Interviewer: How does a nanobody grip a helical surface that mixes acidic side chains with small and greasy ones? That is the problem at this site on 7,8-dihydroneopterin aldolase from Actinomycetota.

The target is: MSGVADRIALTGLRARGFHGVFPEERRDGQDFVTDVVVHLDVAPAAATDDLSLTVNYAEVAGAVLEVVTGEPVDLIETVAERIARSVLDSQPVAAAVDVTVHKPGAPIEADFADVAVTVSRSRP

The starting nanobody is: QVQLVESGGGLVQPRGSLRLSCAASGFTDDIYVLSWYRQAPGKEREMVSTINLILDKINYSDSVKGRFTISRDNAKNTVYLHMNSLKPEDTAVYYCNANIGIDAPWGQGTQVTVSS

Predicted starting complex, target first:
Amino acid sequence: MSGVADRIALTGLRARGFHGVFPEERRDGQDFVTDVVVHLDVAPAAATDDLSLTVNYAEVAGAVLEVVTGEPVDLIETVAERIARSVLDSQPVAAAVDVTVHKPGAPIEADFADVAVTVSRSRP
Amino acid sequence: QVQLVESGGGLVQPRGSLRLSCAASGFTDDIYVLSWYRQAPGKEREMVSTINLILDKINYSDSVKGRFTISRDNAKNTVYLHMNSLKPEDTAVYYCNANIGIDAPWGQGTQVTVSS
Repeated sequence: MSGVADRIALTGLRARGFHGVFPEERRDGQDFVTDVVVHLDVAPAAATDDLSLTVNYAEVAGAVLEVVTGEPVDLIETVAERIARSVLDSQPVAAAVDVTVHKPGAPIEADFADVAVTVSRSRP
Repeated sequence: QVQLVESGGGLVQPRGSLRLSCAASGFTDDIYVLSWYRQAPGKEREMVSTINLILDKINYSDSVKGRFTISRDNAKNTVYLHMNSLKPEDTAVYYCNANIGIDAPWGQGTQVTVSS
């Protein structure tokens, strides 16, 4: 991936949003669950106990919430992409990010537990 | 376990003003994003304004930008929507939403009617 082995995960962040193509999704909303894995080298922060050298978990959570509770879009691919971009833009120590957006209440006729998309992005 | 109660709606003439309140009860101080939505008859619910307390960021939809202002009172877990220069197209039921601890359903909302 990015040549770094360490990672920090924010798992299971639940928030209500109105993303989707169906009228009932836009009308009623549903829960989205987001996982974010940030790839970085944690050694500098650990060596000096310096918060400025690692990921700000609250800001990552804030970025997820901003996108999920924000203006509706059609695709969870779009939600995941925007979260990934926001995390990379706001967390300079991050080498790469994986964002998974789950849609457990998707109105699909098949019997399955979840629909999810994972987006992986690194700095250019 | 979280209740959001909207209030402050009413009948107002065009170019008038109203202040809506959204009071949160039944939970601790873990609210990080608060939002106002509105729904006019026969239309989908649309976002009006959000305040993100983590990012220190406020957003407005284009239709209300410059006329509406969102604010909060942390001591009371209350968010306000200050509505100025009201137009007939602002007529709707207004709802608030909080994204943390979201087992609460939508509330009843508060009706805003701008006479034409």

Designer: Nothing here comes from an experiment: structures and effects on binding are all computed. Numbering runs sequentially along each chain, not by an antibody scheme. Initially, the binder's CDR2 lies against target G62 and E66, and CDR1 against L65 and T69, while the framework meets the target's loop residues F18 and G70.

Interviewer: What does N99Q do in the binder's CDR3?

Designer: It scores below the start. N99 only grazes target R14, A15, L65 and T69. Glutamine keeps the amide and adds a carbon, but the mutant has no reliable modelled placement, so contacts cannot explain the drop.

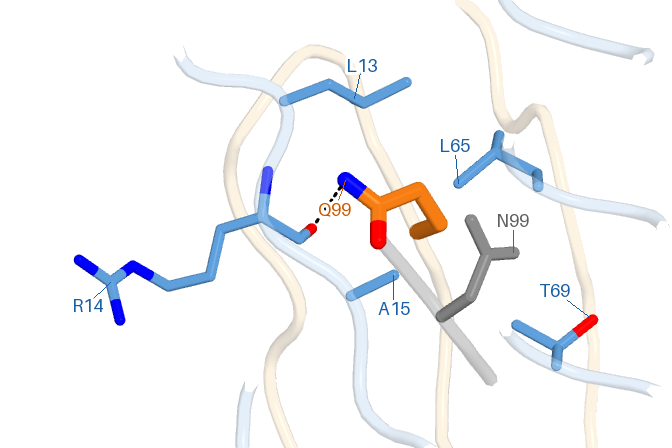
N99Q, with the old side chain gray, the new one orange, and target residues including A15, L65 and T69 blue. Dashes in these pictures mark polar contacts in a single prediction; a bond that most other predictions lack is treated as absent in the text.

Interviewer: And N52K+I54V, in CDR2?

Designer: That pair scores far below the start. N52 hydrogen-bonds to target E66 and the G62 backbone, while I54 rests against G62. Lysine may be too long to replace those bonds, though the two substitutions cannot be separated here.

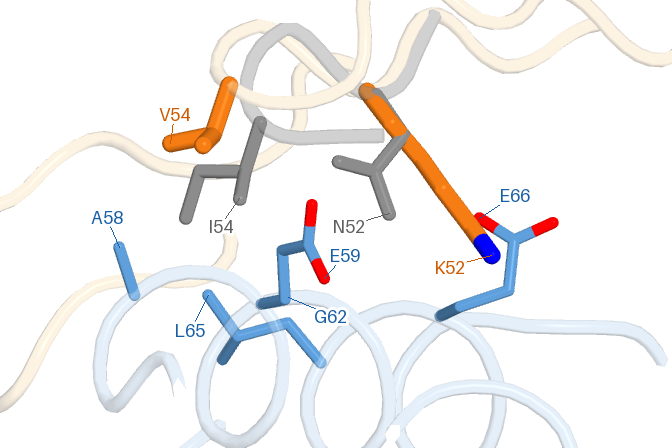
N52K+I54V overlaid on the earlier pose, near target G62 and E66.

Interviewer: What about L55T+N99Q?

Designer: It scores far below the starting design. In CDR2, L55 lies against target G62 and E66. Since N99Q alone costs less, the shorter, more polar threonine probably adds a penalty by giving up packing.

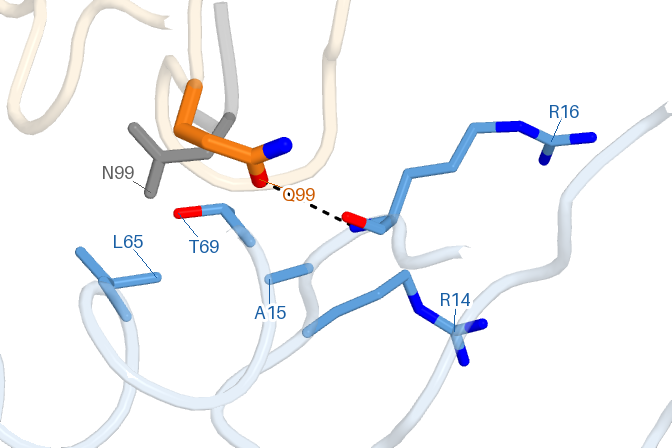
N99Q beside target R14, A15, L65 and T69.

Interviewer: How does N52L+K57P fare?

Designer: Far below the start. Leucine cannot make N52's side-chain hydrogen bonds, and proline removes the charge behind the salt bridge from CDR2's K57 to target E66. Either loss could matter.

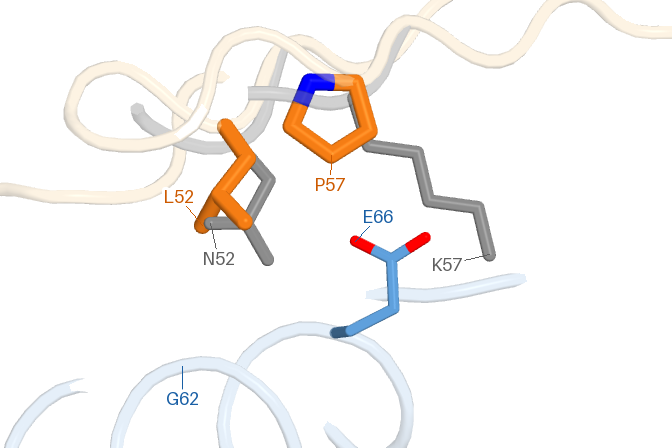
N52L+K57P placed on the earlier pose, with target G62 and E66.

Interviewer: Take Y32L+K57S.

Designer: This mutant scores below the start. Y32 in CDR1 leans on target L65, and leucine offers less surface for that, while serine cannot form a salt bridge with E66. Where the new side chains settle is uncertain.

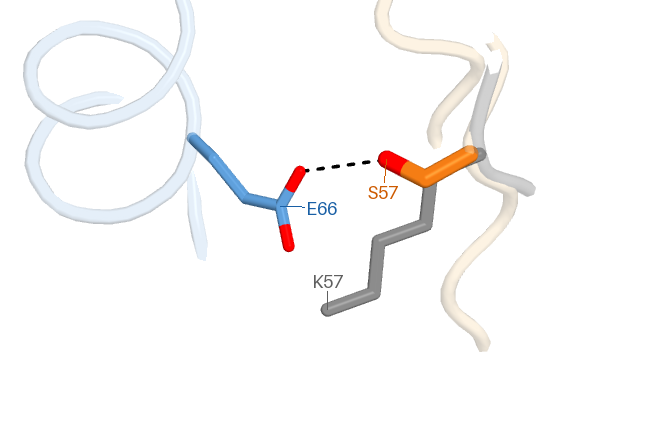
K57S beside target E66.

Interviewer: What happens with L55P alone?

Designer: It scores far below the start, with no dependable pose. Proline lacks leucine's reach toward target G62 and E66, and its constrained backbone may distort CDR2.

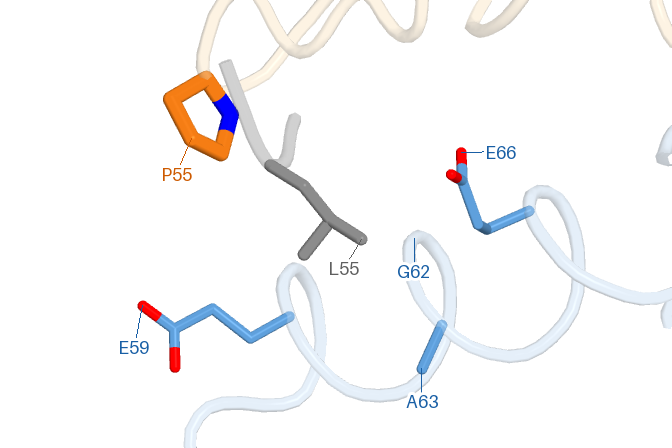
L55P overlaid on the earlier pose, near target G62, A63 and E66.

Interviewer: And N52H+L55D?

Designer: Those score far below the start too. A ring replaces N52's compact amide, and a negative charge replaces the leucine next to target E66. Repulsion is plausible, but the modelled complex is too uncertain to show it.

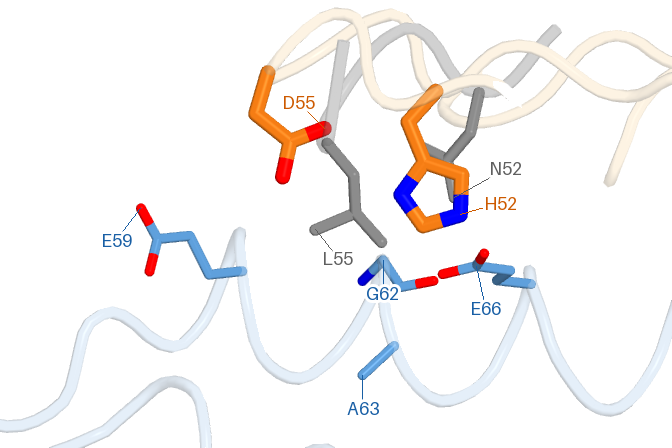
N52H+L55D with target E59, G62, A63 and E66.

Interviewer: Where does N59Y+N97S land?

Designer: Far below the starting nanobody. N59 in CDR2 hydrogen-bonds to target E66, whereas N97 in CDR3 hardly meets R16. That makes the bulky tyrosine the likelier cause, although neither substitution is isolated.

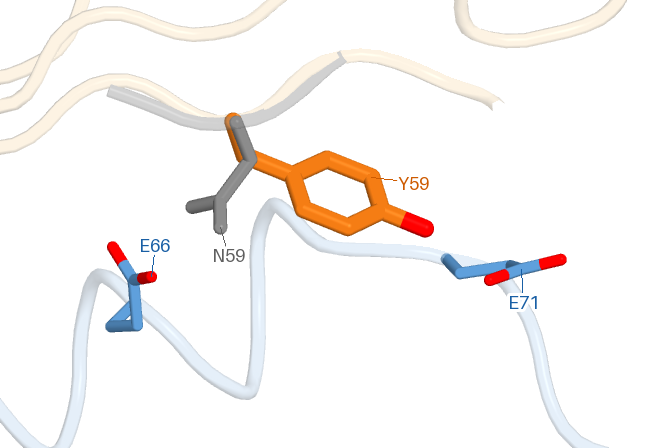
N59Y set on the earlier pose, beside target E66 and E71.

Interviewer: What of N52R+I102Y?

Designer: It scores below the start. Arginine could in principle pair with target E66, but may not fit where N52 reaches the G62 backbone. I102 in CDR3 only brushes target R16 and D31, and the tyrosine's effect is unclear.

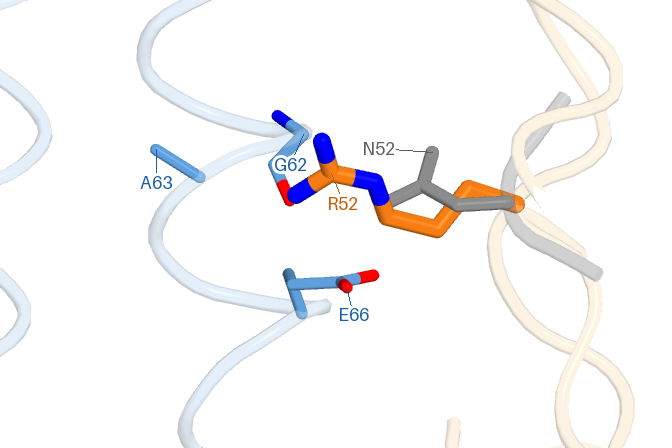
N52R overlaid on the earlier pose, with target G62, A63 and E66.

Interviewer: How about N52S+I54W?

Designer: The pair scores far below the start. Both original residues touch target G62. Serine may be too short to span N52's two partners, and tryptophan may crowd the helix, though no trustworthy pose confirms either idea.

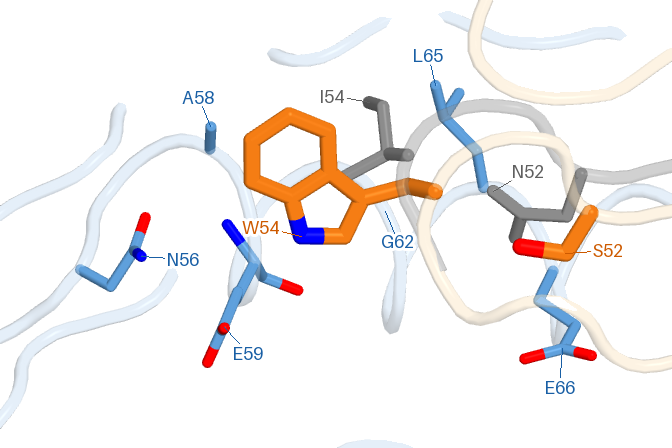
N52S+I54W near target A58, E59, G62 and E66.

Interviewer: And Y32I+N52Y?

Designer: It scores below the start, which remains the working design. The ring against target L65 is gone, as is the amide linking G62 and E66. The new contacts are unresolved, so the cost cannot be apportioned.

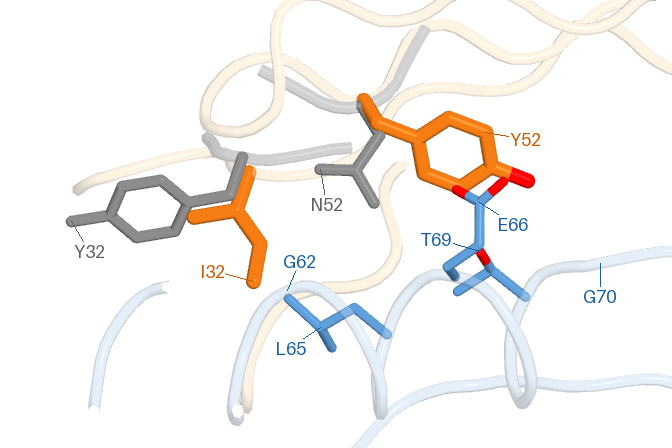
Y32I+N52Y placed on the earlier pose, with target G62, L65 and E66.

Interviewer: What does I54V+K57R give?

Designer: It scores above the start and becomes the working design. V54 sits against target A58 and E59, where I54 meets G62. R57 keeps the E66 salt bridge and adds a hydrogen bond to target S86, as arginine's broad charged group can serve two partners. Binder Y32 gains packing with A58 and A61, and V33 with E66, while binder L55 leaves G62 and W106 leaves F18. Neither substitution earns the credit alone, but valine's acceptance here points to N52K in the earlier pair's drop.

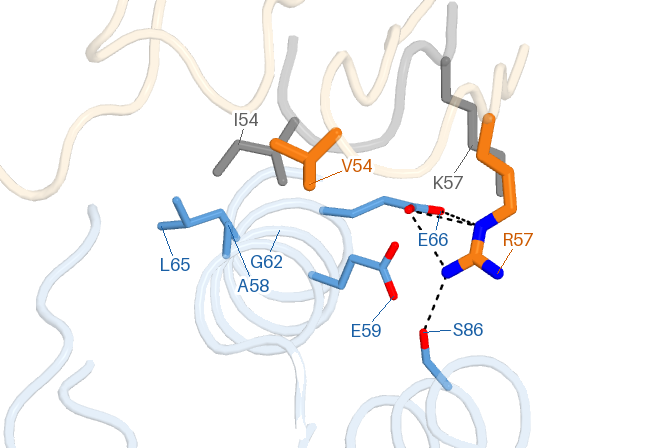
I54V+K57R with target A58, E59, E66 and S86.

Interviewer: What about S35N, in CDR1?

Designer: This scores above the working design and is carried forward. S35 scarcely reaches target T69, whereas N35 hydrogen-bonds to both its side chain and its backbone. The longer amide appears to close that gap. In the binder's framework, Y37 gains a hydrogen bond to the G70 backbone and W106 returns to F18, while E44 loses a contact with target R27.

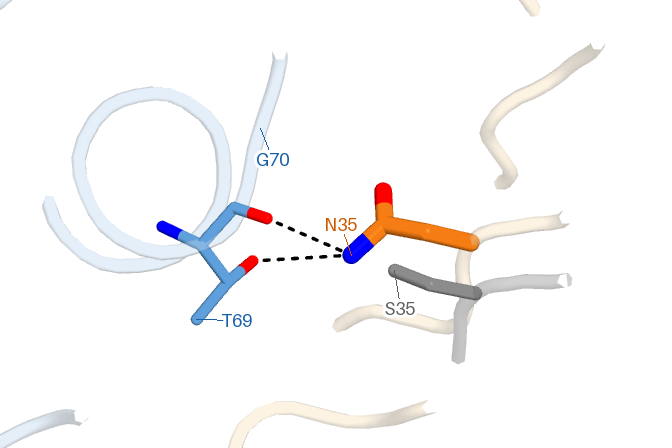
S35N beside target T69 and G70.

Interviewer: And N35S+L55P?

Designer: It scores far below the working design and cannot be placed with confidence. Reverting to serine presumably forfeits the bonds to target T69. Proline, already costly alone, removes a leucine that now nestles against target E59 and A63.

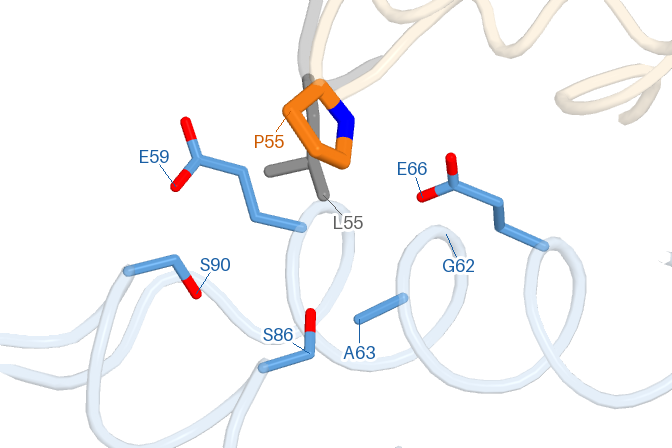
L55P among target E59, G62, A63 and E66.

Interviewer: How does N35L+L55Y compare?

Designer: Far below the working design, again with an uncertain pose. Leucine resembles asparagine in size, but its side chain cannot hydrogen-bond to target T69. Tyrosine may also be too large for L55's place by E59 and A63.

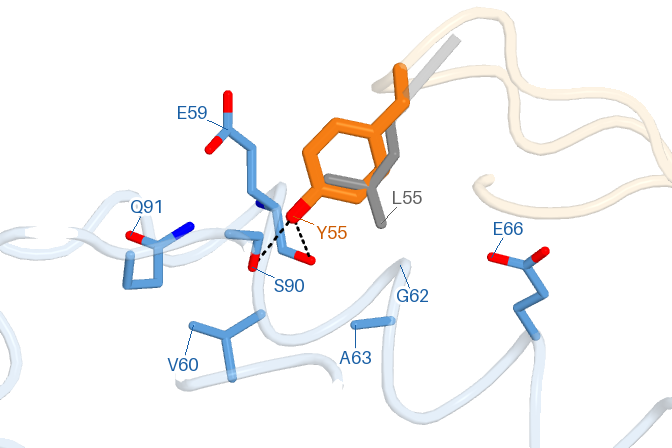
L55Y near target E59, A63, S90 and Q91.

Interviewer: What comes of L53F+N99Q?

Designer: That mutant scores above the working design and replaces it. N99 by now touches target L65, and Q99 reaches both L65 and T69. Position 53 in CDR2 makes no steady target contact as either residue. Binder R45 gains packing with F18 and N52 with E66, while Y32 loses A58. N99Q alone scores below the start, so either the intervening substitutions make glutamine useful or F53 helps indirectly, or both.

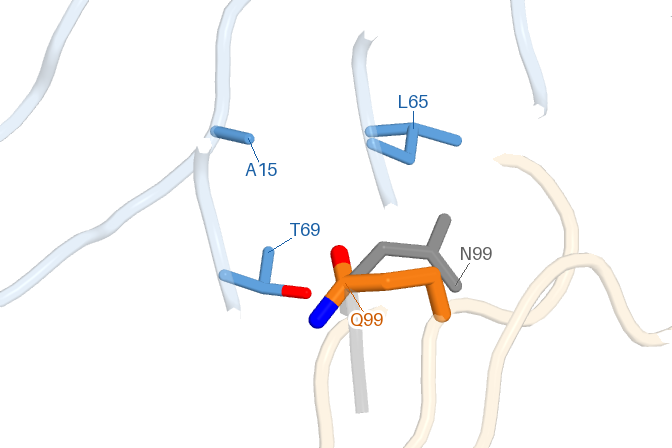
N99Q with target A15, L65 and T69.

Interviewer: And N35L+L55F?

Designer: It scores far below the working design. L35 still touches target T69 but loses both hydrogen bonds. F55 retains contact with target E59 and A63 and adds S90, and binder Y37 picks up F18, yet R57 loses its bond to S86. The extra packing apparently fails to repay the lost polar contacts.

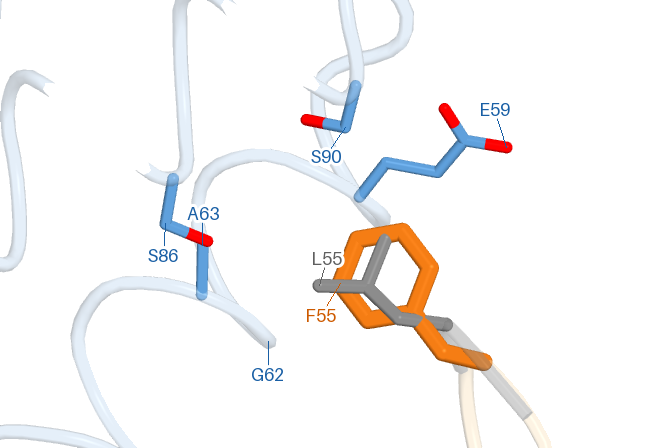
L55F beside target E59, A63, S86 and S90.

Interviewer: Which design is best overall?

Designer: The one carrying S35N+L53F+I54V+K57R+N99Q. It scores far above the start, and its predicted interface is confident.

Its sequence is: QVQLVESGGGLVQPRGSLRLSCAASGFTDDIYVLNWYRQAPGKEREMVSTINFVLDRINYSDSVKGRFTISRDNAKNTVYLHMNSLKPEDTAVYYCNAQIGIDAPWGQGTQVTVSS

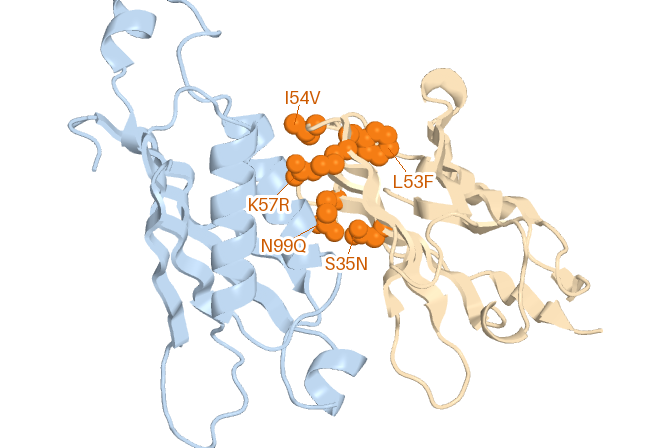
The final complex, with the target pale blue, the binder pale orange and the substituted side chains as orange spheres.

Interviewer: So what does this target want from a binder?

Designer: The predictions favor two polar anchors. Around target E66, they favor an arginine at binder position 57 that also reaches S86, an asparagine at 59 bonding to E66, and another at 52 bonding to the G62 backbone. At target T69 and G70, they favor hydrogen bonds from binder N35 and Y37.

Packing surrounds those anchors. Modest aliphatic side chains at binder 54 and 55 cover target A58, E59 and A63, and binder Y32, V33 and Q99 gather around L65. In the framework, M47 meets target G70 and E71, while R45 and W106 meet F18.

The predictions disfavor proline at 55 most directly. Mutants with polar or aromatic residues there, leucine at 35, or any of the tested replacements for N52 also score below their working designs, though always with a second substitution present. The pattern favors preserving well-placed hydrogen bonds over adding bulk.